Mutations in a minibinder against an HNH domain-containing protein

The target is an HNH domain-containing protein from a marine sediment metagenome.

Target sequence: MKIKIDPLDKLVAKYIKLRDKWCQRCSGTSGLQTAHFHSRRKRSVRYDEDNLCLLCFGCHSYLDGNPLEKVEFFKQRLGDRFDFLVARANRPAKPDKSAIALYLKERIKEME

Starting binder sequence: MSEETLEKVKKRLFKEGADGYILAKLAVRRIEKLLKEGKSPTLDEIEEIAKELGKSKNTIKKIMKVFKEFQ

Predicted starting complex, target first:
């Protein structure tokens, strides 16, 4: 059974599209998708803005097929925050969905 | 509290798990707004901000411990 996309997944995807605007690997503007470093099964970072970026279909597919390059891409993108993201992903934590929604809605409002 | 102190606090707080992480980010955003208005919130005011945002007393205590460390 596949993980269902929930309202918070949609909200964070909206935020990432506003934040990133174009493919973060090739700067393309077509076929844009919200890409995850850690899968949605890692609940502690499922809605975490550092876990996500905007990629075109080609770059998203390429990085998913080349795991070592995917790691290097997110390391370069996040800098010091990469190790913090990994640490958060490895801690089991129940996400505070109401606080997450509040945070994301505030950030979206600032960008619109 | 100063912008320099807040930057140090942000680095320490943003290592936490999802529950503590998001509350910390919300609290920091409130404090950043106050600093841009020329205000300098006290620890008591920061704690009230965290209480308005958070549901867990344990999470609030953890976050306030970090703010007190950089006082």
């Amino acid at each position: 059974m596949k993980i269902k996309i929930d309202p918070l997944d949609k909200l964070v995807a909206k935020y990432i599209k506003l934040r990133d605007k174009w493919c973060q690997r090739c700067s393309g503007t077509s076929g844009l998708q919200t890409a995850h470093f850690h899968s949605r099964r890692k609940r502690s970072v499922r809605y975490d803005e550092d876990n996500l970026c905007l990629l075109c279909f080609g770059c998203h597919s390429y990085l998913d097929g080349n795991p070592l390059e995917k790691v290097e891409f997110f390391k370069q993108r996040l800098g010091d925050r990469f190790d913090f993201l990994v640490a958060r992903a490895n801690r089991p934590a129940k996400p505070d969905k109401s606080a997450i929604a509040l945070y994301l809605k505030e950030r979206i409002k600032e960008m619109e | 509290m100063s912008e320099e102190t807040l930057e140090k606090v942000k680095k320490r707080l943003f290592k936490e798990g999802a529950d503590g992480y998001i509350l910390a980010k919300l609290a920091v955003r409130r404090i950043e707004k106050l600093l841009k208005e020329g205000k300098s919130p006290t620890l008591d005011e920061i704690e009230e901000i965290a209480k308005e945002l958070g549901k867990s007393k344990n999470t609030i205590k953890k976050i306030m411990k970090v703010f007190k460390e950089f006082q």

Every structure and outcome described here is computed, and none comes from measurement.

The first candidate carries R30K in the binder's second helix. Following this mutation, the binder is predicted to bind the target much more weakly. Arg30 forms a salt bridge with the target's Glu106, whereas lysine makes no steady contact, and a hydrogen bond from binder Lys55 to target Ser98 also disappears. Since both residues are positive, arginine's longer reach and broad guanidinium group probably matter as well as its charge. Arg30 stays.

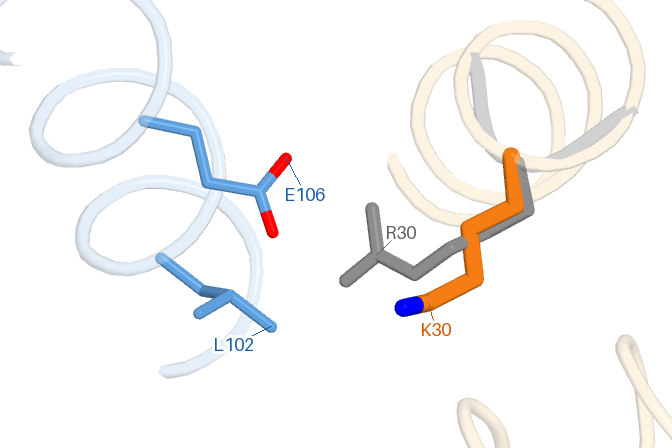
R30K is shown with target Leu102 and Glu106, with the old side chain gray, the new one orange and the target's residues blue. Each close-up shows one of several predicted models, with close polar atoms joined by dashes; the discussion ignores those that don't recur across predictions.

Variant A18I+L26F is predicted to have sharply lower affinity. In the starting design, Ala18, in the loop between the first two helices, lightly touches target Ser44 and Ala93, while Leu26 in the second helix rests against target Ala99, Leu102 and Tyr103. The candidate cannot be placed reliably on the target. Both replacements are bulkier, so crowding is plausible, but their effects cannot be separated. Neither is kept.

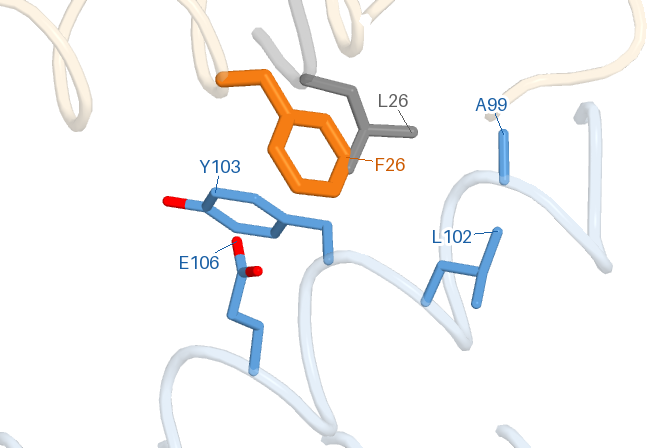
L26F is shown with target Ala99, Leu102, Tyr103 and Glu106.

The binder is changed by G54A, in the loop after the third helix, and the predicted result is enhanced binding. Neither glycine nor alanine makes steady contact with the target. Elsewhere, binder Phe14 comes to lie against target Arg81 and Phe84, and binder Ala18 against target Ile100, while binder Tyr21, Lys25 and Leu26 lose contacts with target Arg88, Glu49 and Ala99, respectively. Alanine restricts the backbone more than glycine does, so the benefit may arise indirectly through the binder's shape. This candidate becomes the best design so far.

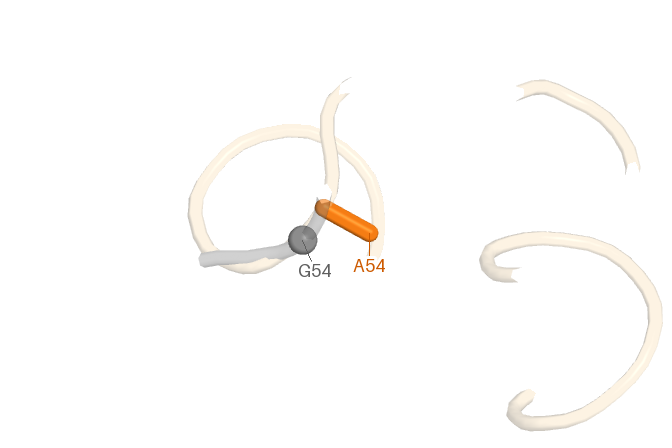
G54A is shown with the old binder laid onto the new pose and no target residue close enough to draw.

The F14Q+Y21L variant, set against the best design so far, is predicted to be a stronger binder. Gln14 in the first helix preserves phenylalanine's packing against target Arg81 and Phe84, so that contact does not appear to need a ring. Loop position 21 has no steady contact before or after. A backbone hydrogen bond to target Arg88 passes from binder position 14 to Lys15, binder Ala18 gains one to target Asp48, and binder Asp19 meets target Ser44. A better-seated loop may explain the gain, though neither mutation can be credited alone. Both are carried forward with G54A.

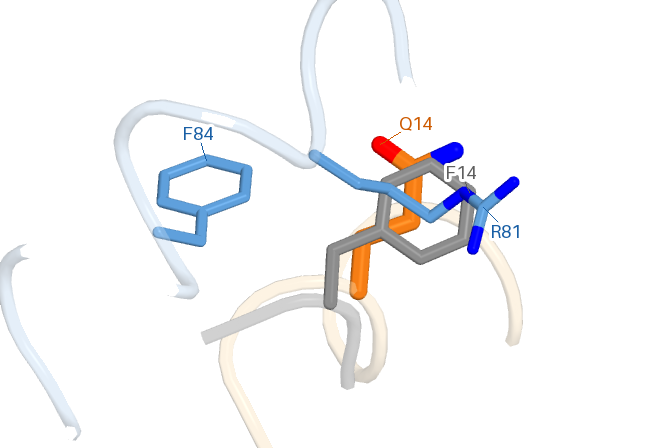
F14Q is shown with target Arg81 and Phe84.

Following R30G, the binder is expected to bind more weakly. Removing the side chain eliminates the salt bridge to target Glu106, and binder Asp19 also loses its bridge to target Arg88. Glycine is unfavorable in helices, but the weakening also seen with lysine points to the missing arginine contact as a shared cause. The mutation is dropped.

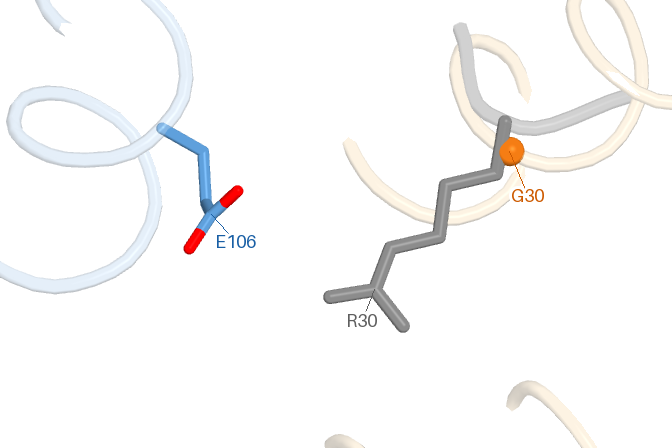
R30G is shown with target Glu106.

Variant K15R is computed to preserve affinity, leaving it about the same. At this first-helix position, both residues lie against target Phe84 and make a backbone hydrogen bond to target Arg88. Either long side chain can offer its methylene groups to the ring, which may be why the exchange is tolerated here. With no clear gain, Lys15 remains.

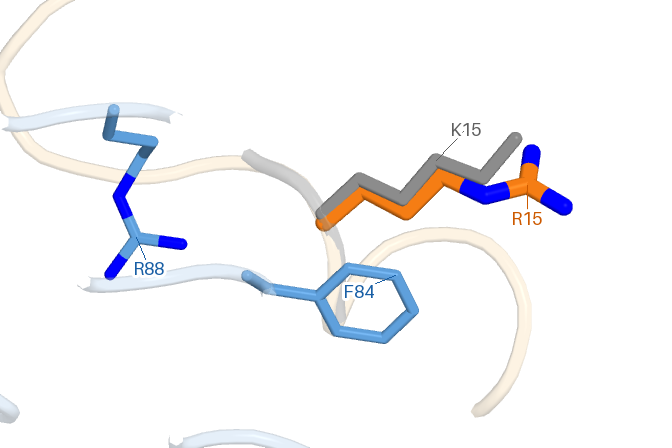
K15R is shown with target Phe84 and Arg88.

The binder is changed by L23K in the second helix, and a large impairment of binding is predicted. Lysine retains leucine's contact with target Ala99 and adds a salt bridge to target Asp96. However, the backbone hydrogen bonds from binder Lys15 to target Arg88 and from binder Ala18 to target Asp48 are lost. The new charge pair seems poor compensation for a disturbed loop, and Leu23 is retained.

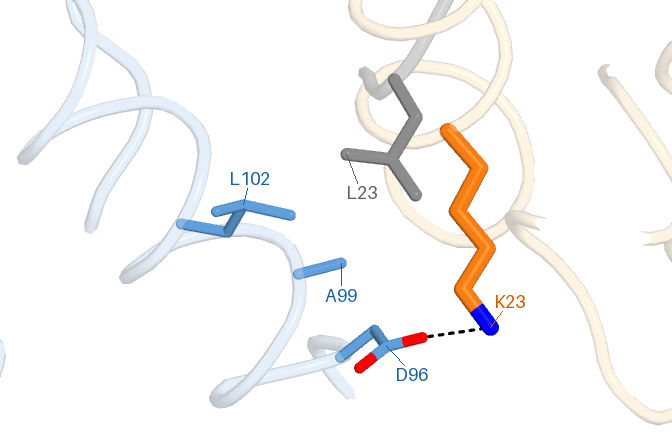
L23K is shown with target Asp96, Ala99 and Leu102.

The L53Q variant, compared with the best design so far, is a weaker binder in the prediction. This third-helix position only grazes target Leu102 with either side chain, so the local contact does not explain the result. More distant contacts fade, including binder Gln14 with target Arg81 and binder Arg29 with target Glu110. Leucine may support the binder's own helical packing better than polar glutamine does, and it stays.

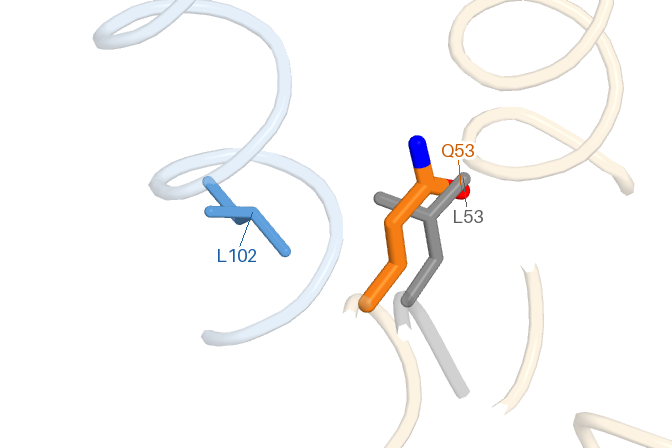
L53Q is shown with target Leu102.

Following I22D, predicted binding is far weaker. Ile22 in the second helix lies against target Ala99 and Tyr103, but aspartate keeps only the Ala99 contact. The backbone hydrogen bonds of binder Lys15 and Ala18 also disappear, although binder Glu16 gains a salt bridge to target Arg91. A short, charged side chain is probably a poor match for this largely nonpolar patch, where it would shed water without a compensating partner. The candidate is set aside.

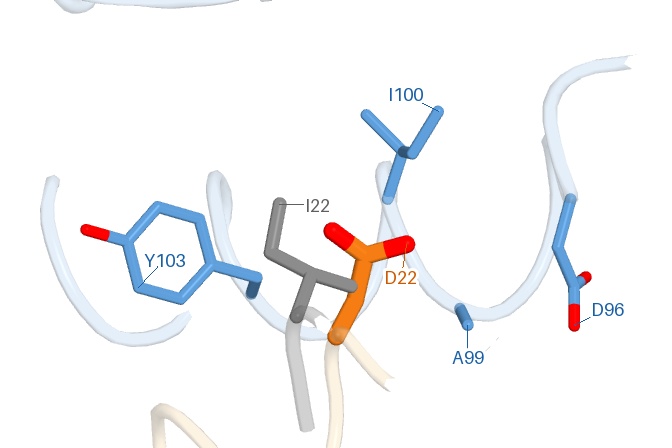
I22D is shown with target Asp96, Ala99, Ile100 and Tyr103.

Variant I22W is predicted to lower affinity greatly. Tryptophan keeps the contacts with target Ala99 and Tyr103 and reaches Ile100 as well. Yet binder Ala18 loses its hold on target Asp48, and binder Lys15 loses its backbone hydrogen bond to target Arg88. Taken with the aspartate result, this suggests that the site favors a nonpolar side chain compact enough to leave the neighboring loop in place. Ile22 stays.

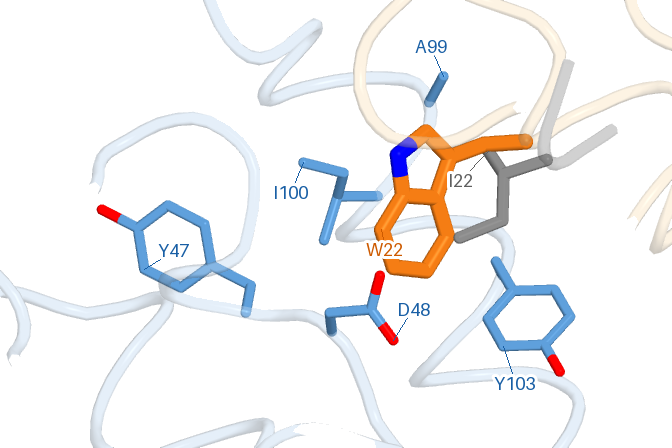
I22W is shown with target Tyr47, Asp48, Ala99, Ile100 and Tyr103.

The binder is changed by K25M in the second helix, and modelled binding is severely impaired. Lysine only brushes target Tyr103, whereas methionine settles against it. The backbone hydrogen bonds of binder Lys15 and Ala18 are again lost. The closer local contact does not account for the outcome, but lysine's charge may help near target Glu49, its partner in the starting design. The mutation is not kept.

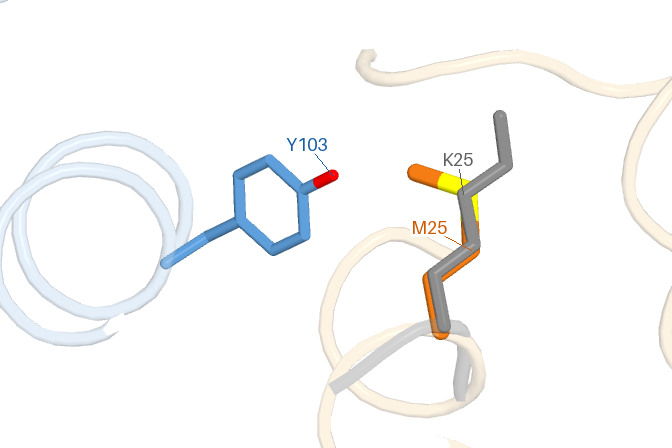
K25M is shown with target Tyr103.

The G17Y variant, set against the best design so far, is expected to be a much weaker binder. Gly17 sits in the binder's first loop, in light contact with target Asp48 and Arg88. Tyrosine lies against Arg88, but the flanking Lys15 and Ala18 of the binder lose their backbone hydrogen bonds, and binder Gln14 leaves target Phe84. Glycine's small size or backbone freedom probably lets the loop approach closely, and it is retained.

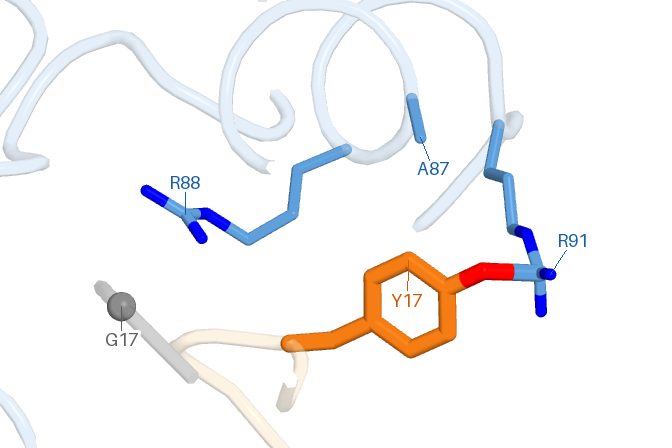
G17Y is shown with target Ala87, Arg88 and Arg91, with the old binder laid onto the new pose.

Following L23F, the binder is predicted to bind much more weakly. Phenylalanine touches target Ala99 as leucine does, but binder Ala18 loses its contacts with target Asp48, and binder Asp19 its packing against target Arg88. Both lysine and phenylalanine thus unsettle the loop from this position, suggesting that leucine's shape matters along with its nonpolar character. Leu23 remains.

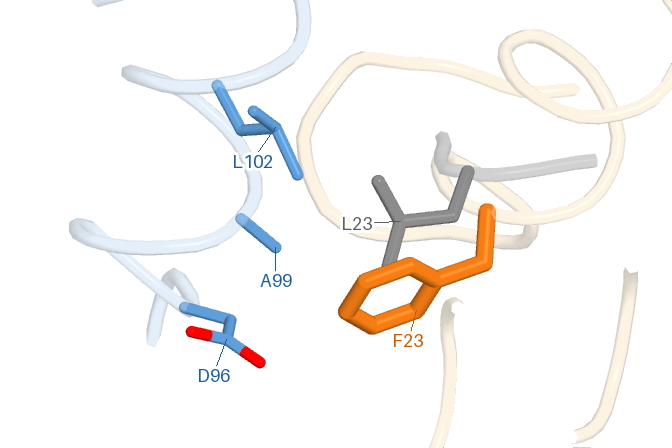
L23F is shown with target Asp96, Ala99 and Leu102.

Variant K25F+R30Y is computed to lower affinity substantially. Phe25 makes fuller contact with target Tyr103 than lysine does, while Tyr30 trades the salt bridge to target Glu106 for a glancing touch. Binder Ala18 also loses its links to target Asp48 and Ile100. Single mutations at each position are already predicted to weaken binding, so either loss of positive charge could contribute. Neither mutation is adopted.

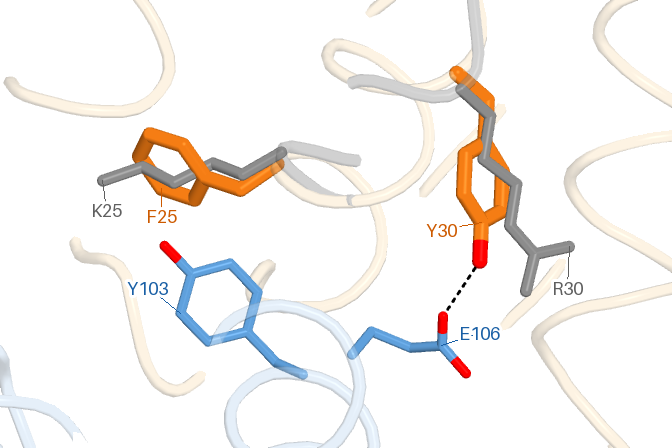
R30Y and K25F are shown with target Tyr103 and Glu106.

The binder is changed by E16D+L26M, and the prediction is a large impairment of binding. Loop position 16 barely reaches target Arg88 with either acid. Met26 keeps leucine's contacts with target Tyr103 and Glu106 but loses Leu102, and binder Arg29 no longer rests against target Glu110. Branched leucine may fill this site better than methionine, although an effect of the shorter Asp16 cannot be excluded. Both mutations are dropped.

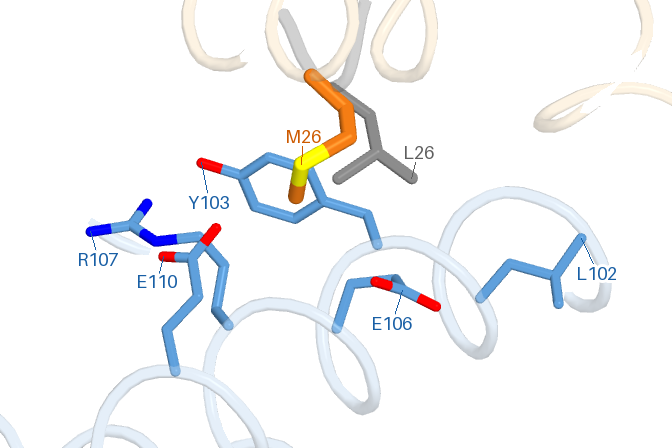
L26M is shown with target Leu102, Tyr103, Glu106, Arg107 and Glu110.

The K25G variant, against the best design so far, is modelled as a far weaker binder. The slight contact with target Tyr103 vanishes, as do the links from binder Ala18 to target Asp48 and from binder Asp19 to target Ser44. Glycine may loosen the helix, but methionine also fares badly, so the missing charge is a more consistent, though unproven, explanation. Lys25 stays.

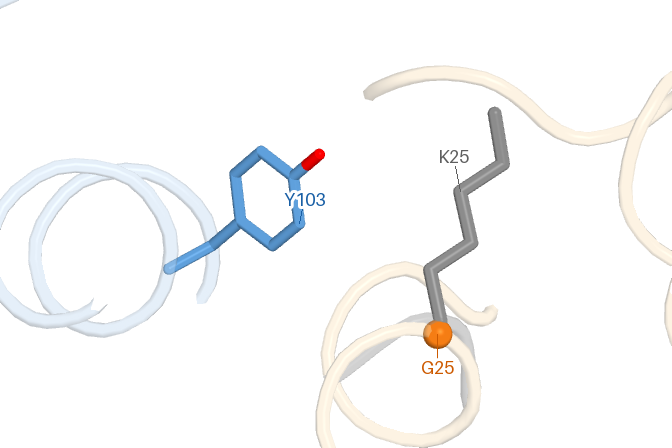
K25G is shown with target Tyr103.

Following G20N in the first loop, the binder is predicted to bind more strongly. Glycine has no steady target contact, and asparagine only skims target Arg91. Nearby, binder Gln14 and Glu16 gain backbone hydrogen bonds to target Arg88, and Glu16 forms a salt bridge with Arg91, while binder Asp19 loses its bridge to Arg88. Asparagine suits many turns and may hold the loop in a shape that presents its backbone to the target. G20N joins the earlier accepted mutations in the best design so far.

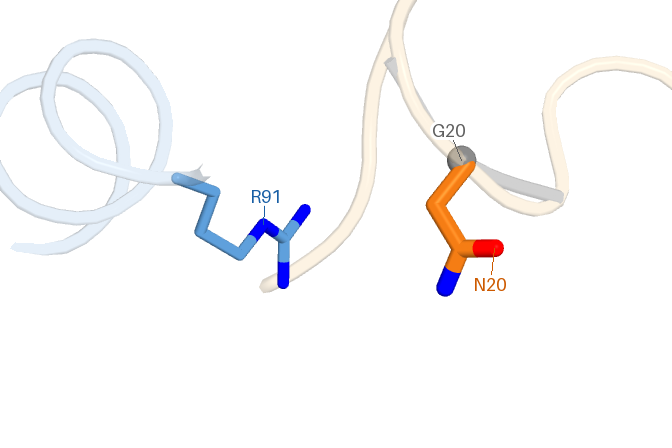
G20N is shown with target Arg91.

Variant A18D+L26E is predicted to reduce affinity drastically. Before the change, Ala18 lies against target Asp48 and Ile100 and makes a backbone hydrogen bond to Asp48, while Leu26 contacts target Leu102, Tyr103 and Glu106. Afterward, no dependable binding arrangement emerges. Each mutation puts a negative charge into a partly nonpolar site beside a target acid, so either could be responsible. Neither is kept.

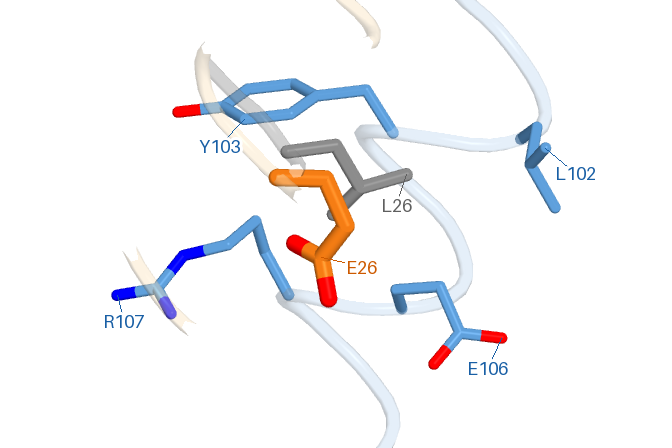
L26E is shown with target Leu102, Tyr103, Glu106 and Arg107.

The binder is changed by E16L, with essentially no net effect on predicted binding. Leucine gives up glutamate's salt bridge to target Arg91 and its backbone hydrogen bond to target Arg88, touching both only lightly. The binder shifts, and its Lys15 and Ala18 lose their backbone hydrogen bonds. In exchange, binder Gln14 gains a hydrogen bond to target Arg88, binder Leu21 meets the same arginine, and binder Ala18 meets target Ser44. These gains may offset the losses. Glu16 is retained.

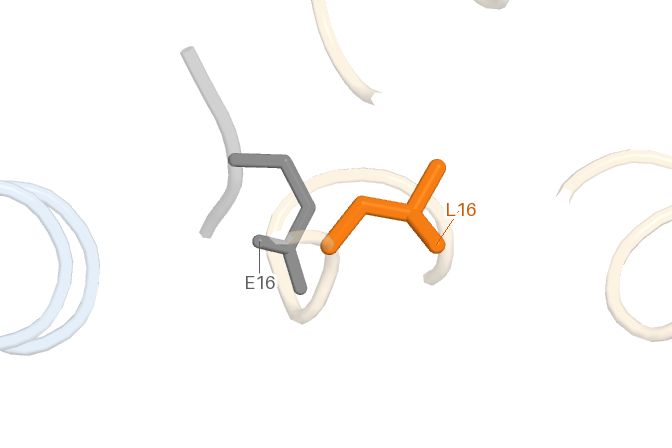
E16L is shown with the old binder laid onto the new pose and no target residue close enough to draw.

The best design overall carries F14Q+G20N+Y21L+G54A. It is predicted to bind far better than the starting design, and its interface is modelled with confidence.

Final binder sequence: MSEETLEKVKKRLQKEGADNLILAKLAVRRIEKLLKEGKSPTLDEIEEIAKELAKSKNTIKKIMKVFKEFQ

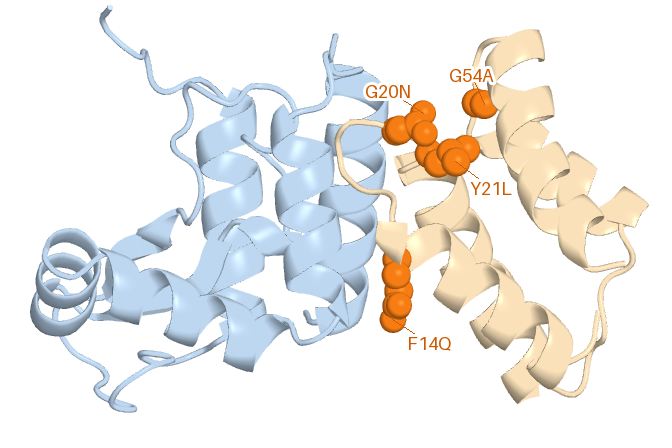
The whole final complex is shown with the target pale blue, the binder pale orange and the side chains that differ from the start as orange spheres.

For this target, the predictions favor a binder helix that covers target Ala99, Ile100, Leu102 and Tyr103 with medium-sized aliphatic side chains. Binder Ile22 and Leu23 are preferred to the charged and aromatic replacements tried, and Leu26 appears worth keeping, although it is only mutated in combination. Positive residues complete this helix: Arg30 pairs with target Glu106, Arg29 pairs with target Glu110, and Lys25 is favored despite little direct contact.

The predictions also favor a closely fitting first helix and loop. Binder Gln14 and Lys15 lie against target Phe84, with arginine acceptable at position 15. Backbone hydrogen bonds join binder positions 14 to 16 to target Arg88, and binder Ala18 to target Asp48. Small residues at 17 and probably 18 suit this fit, while the salt bridge from binder Glu16 appears replaceable. Binder Asn20, Leu53 and Ala54 seem to help indirectly. The changes to avoid are those that remove the positive side chains at 25 and 30, put charge on the nonpolar patch, or buy an extra local contact at the cost of unseating the loop.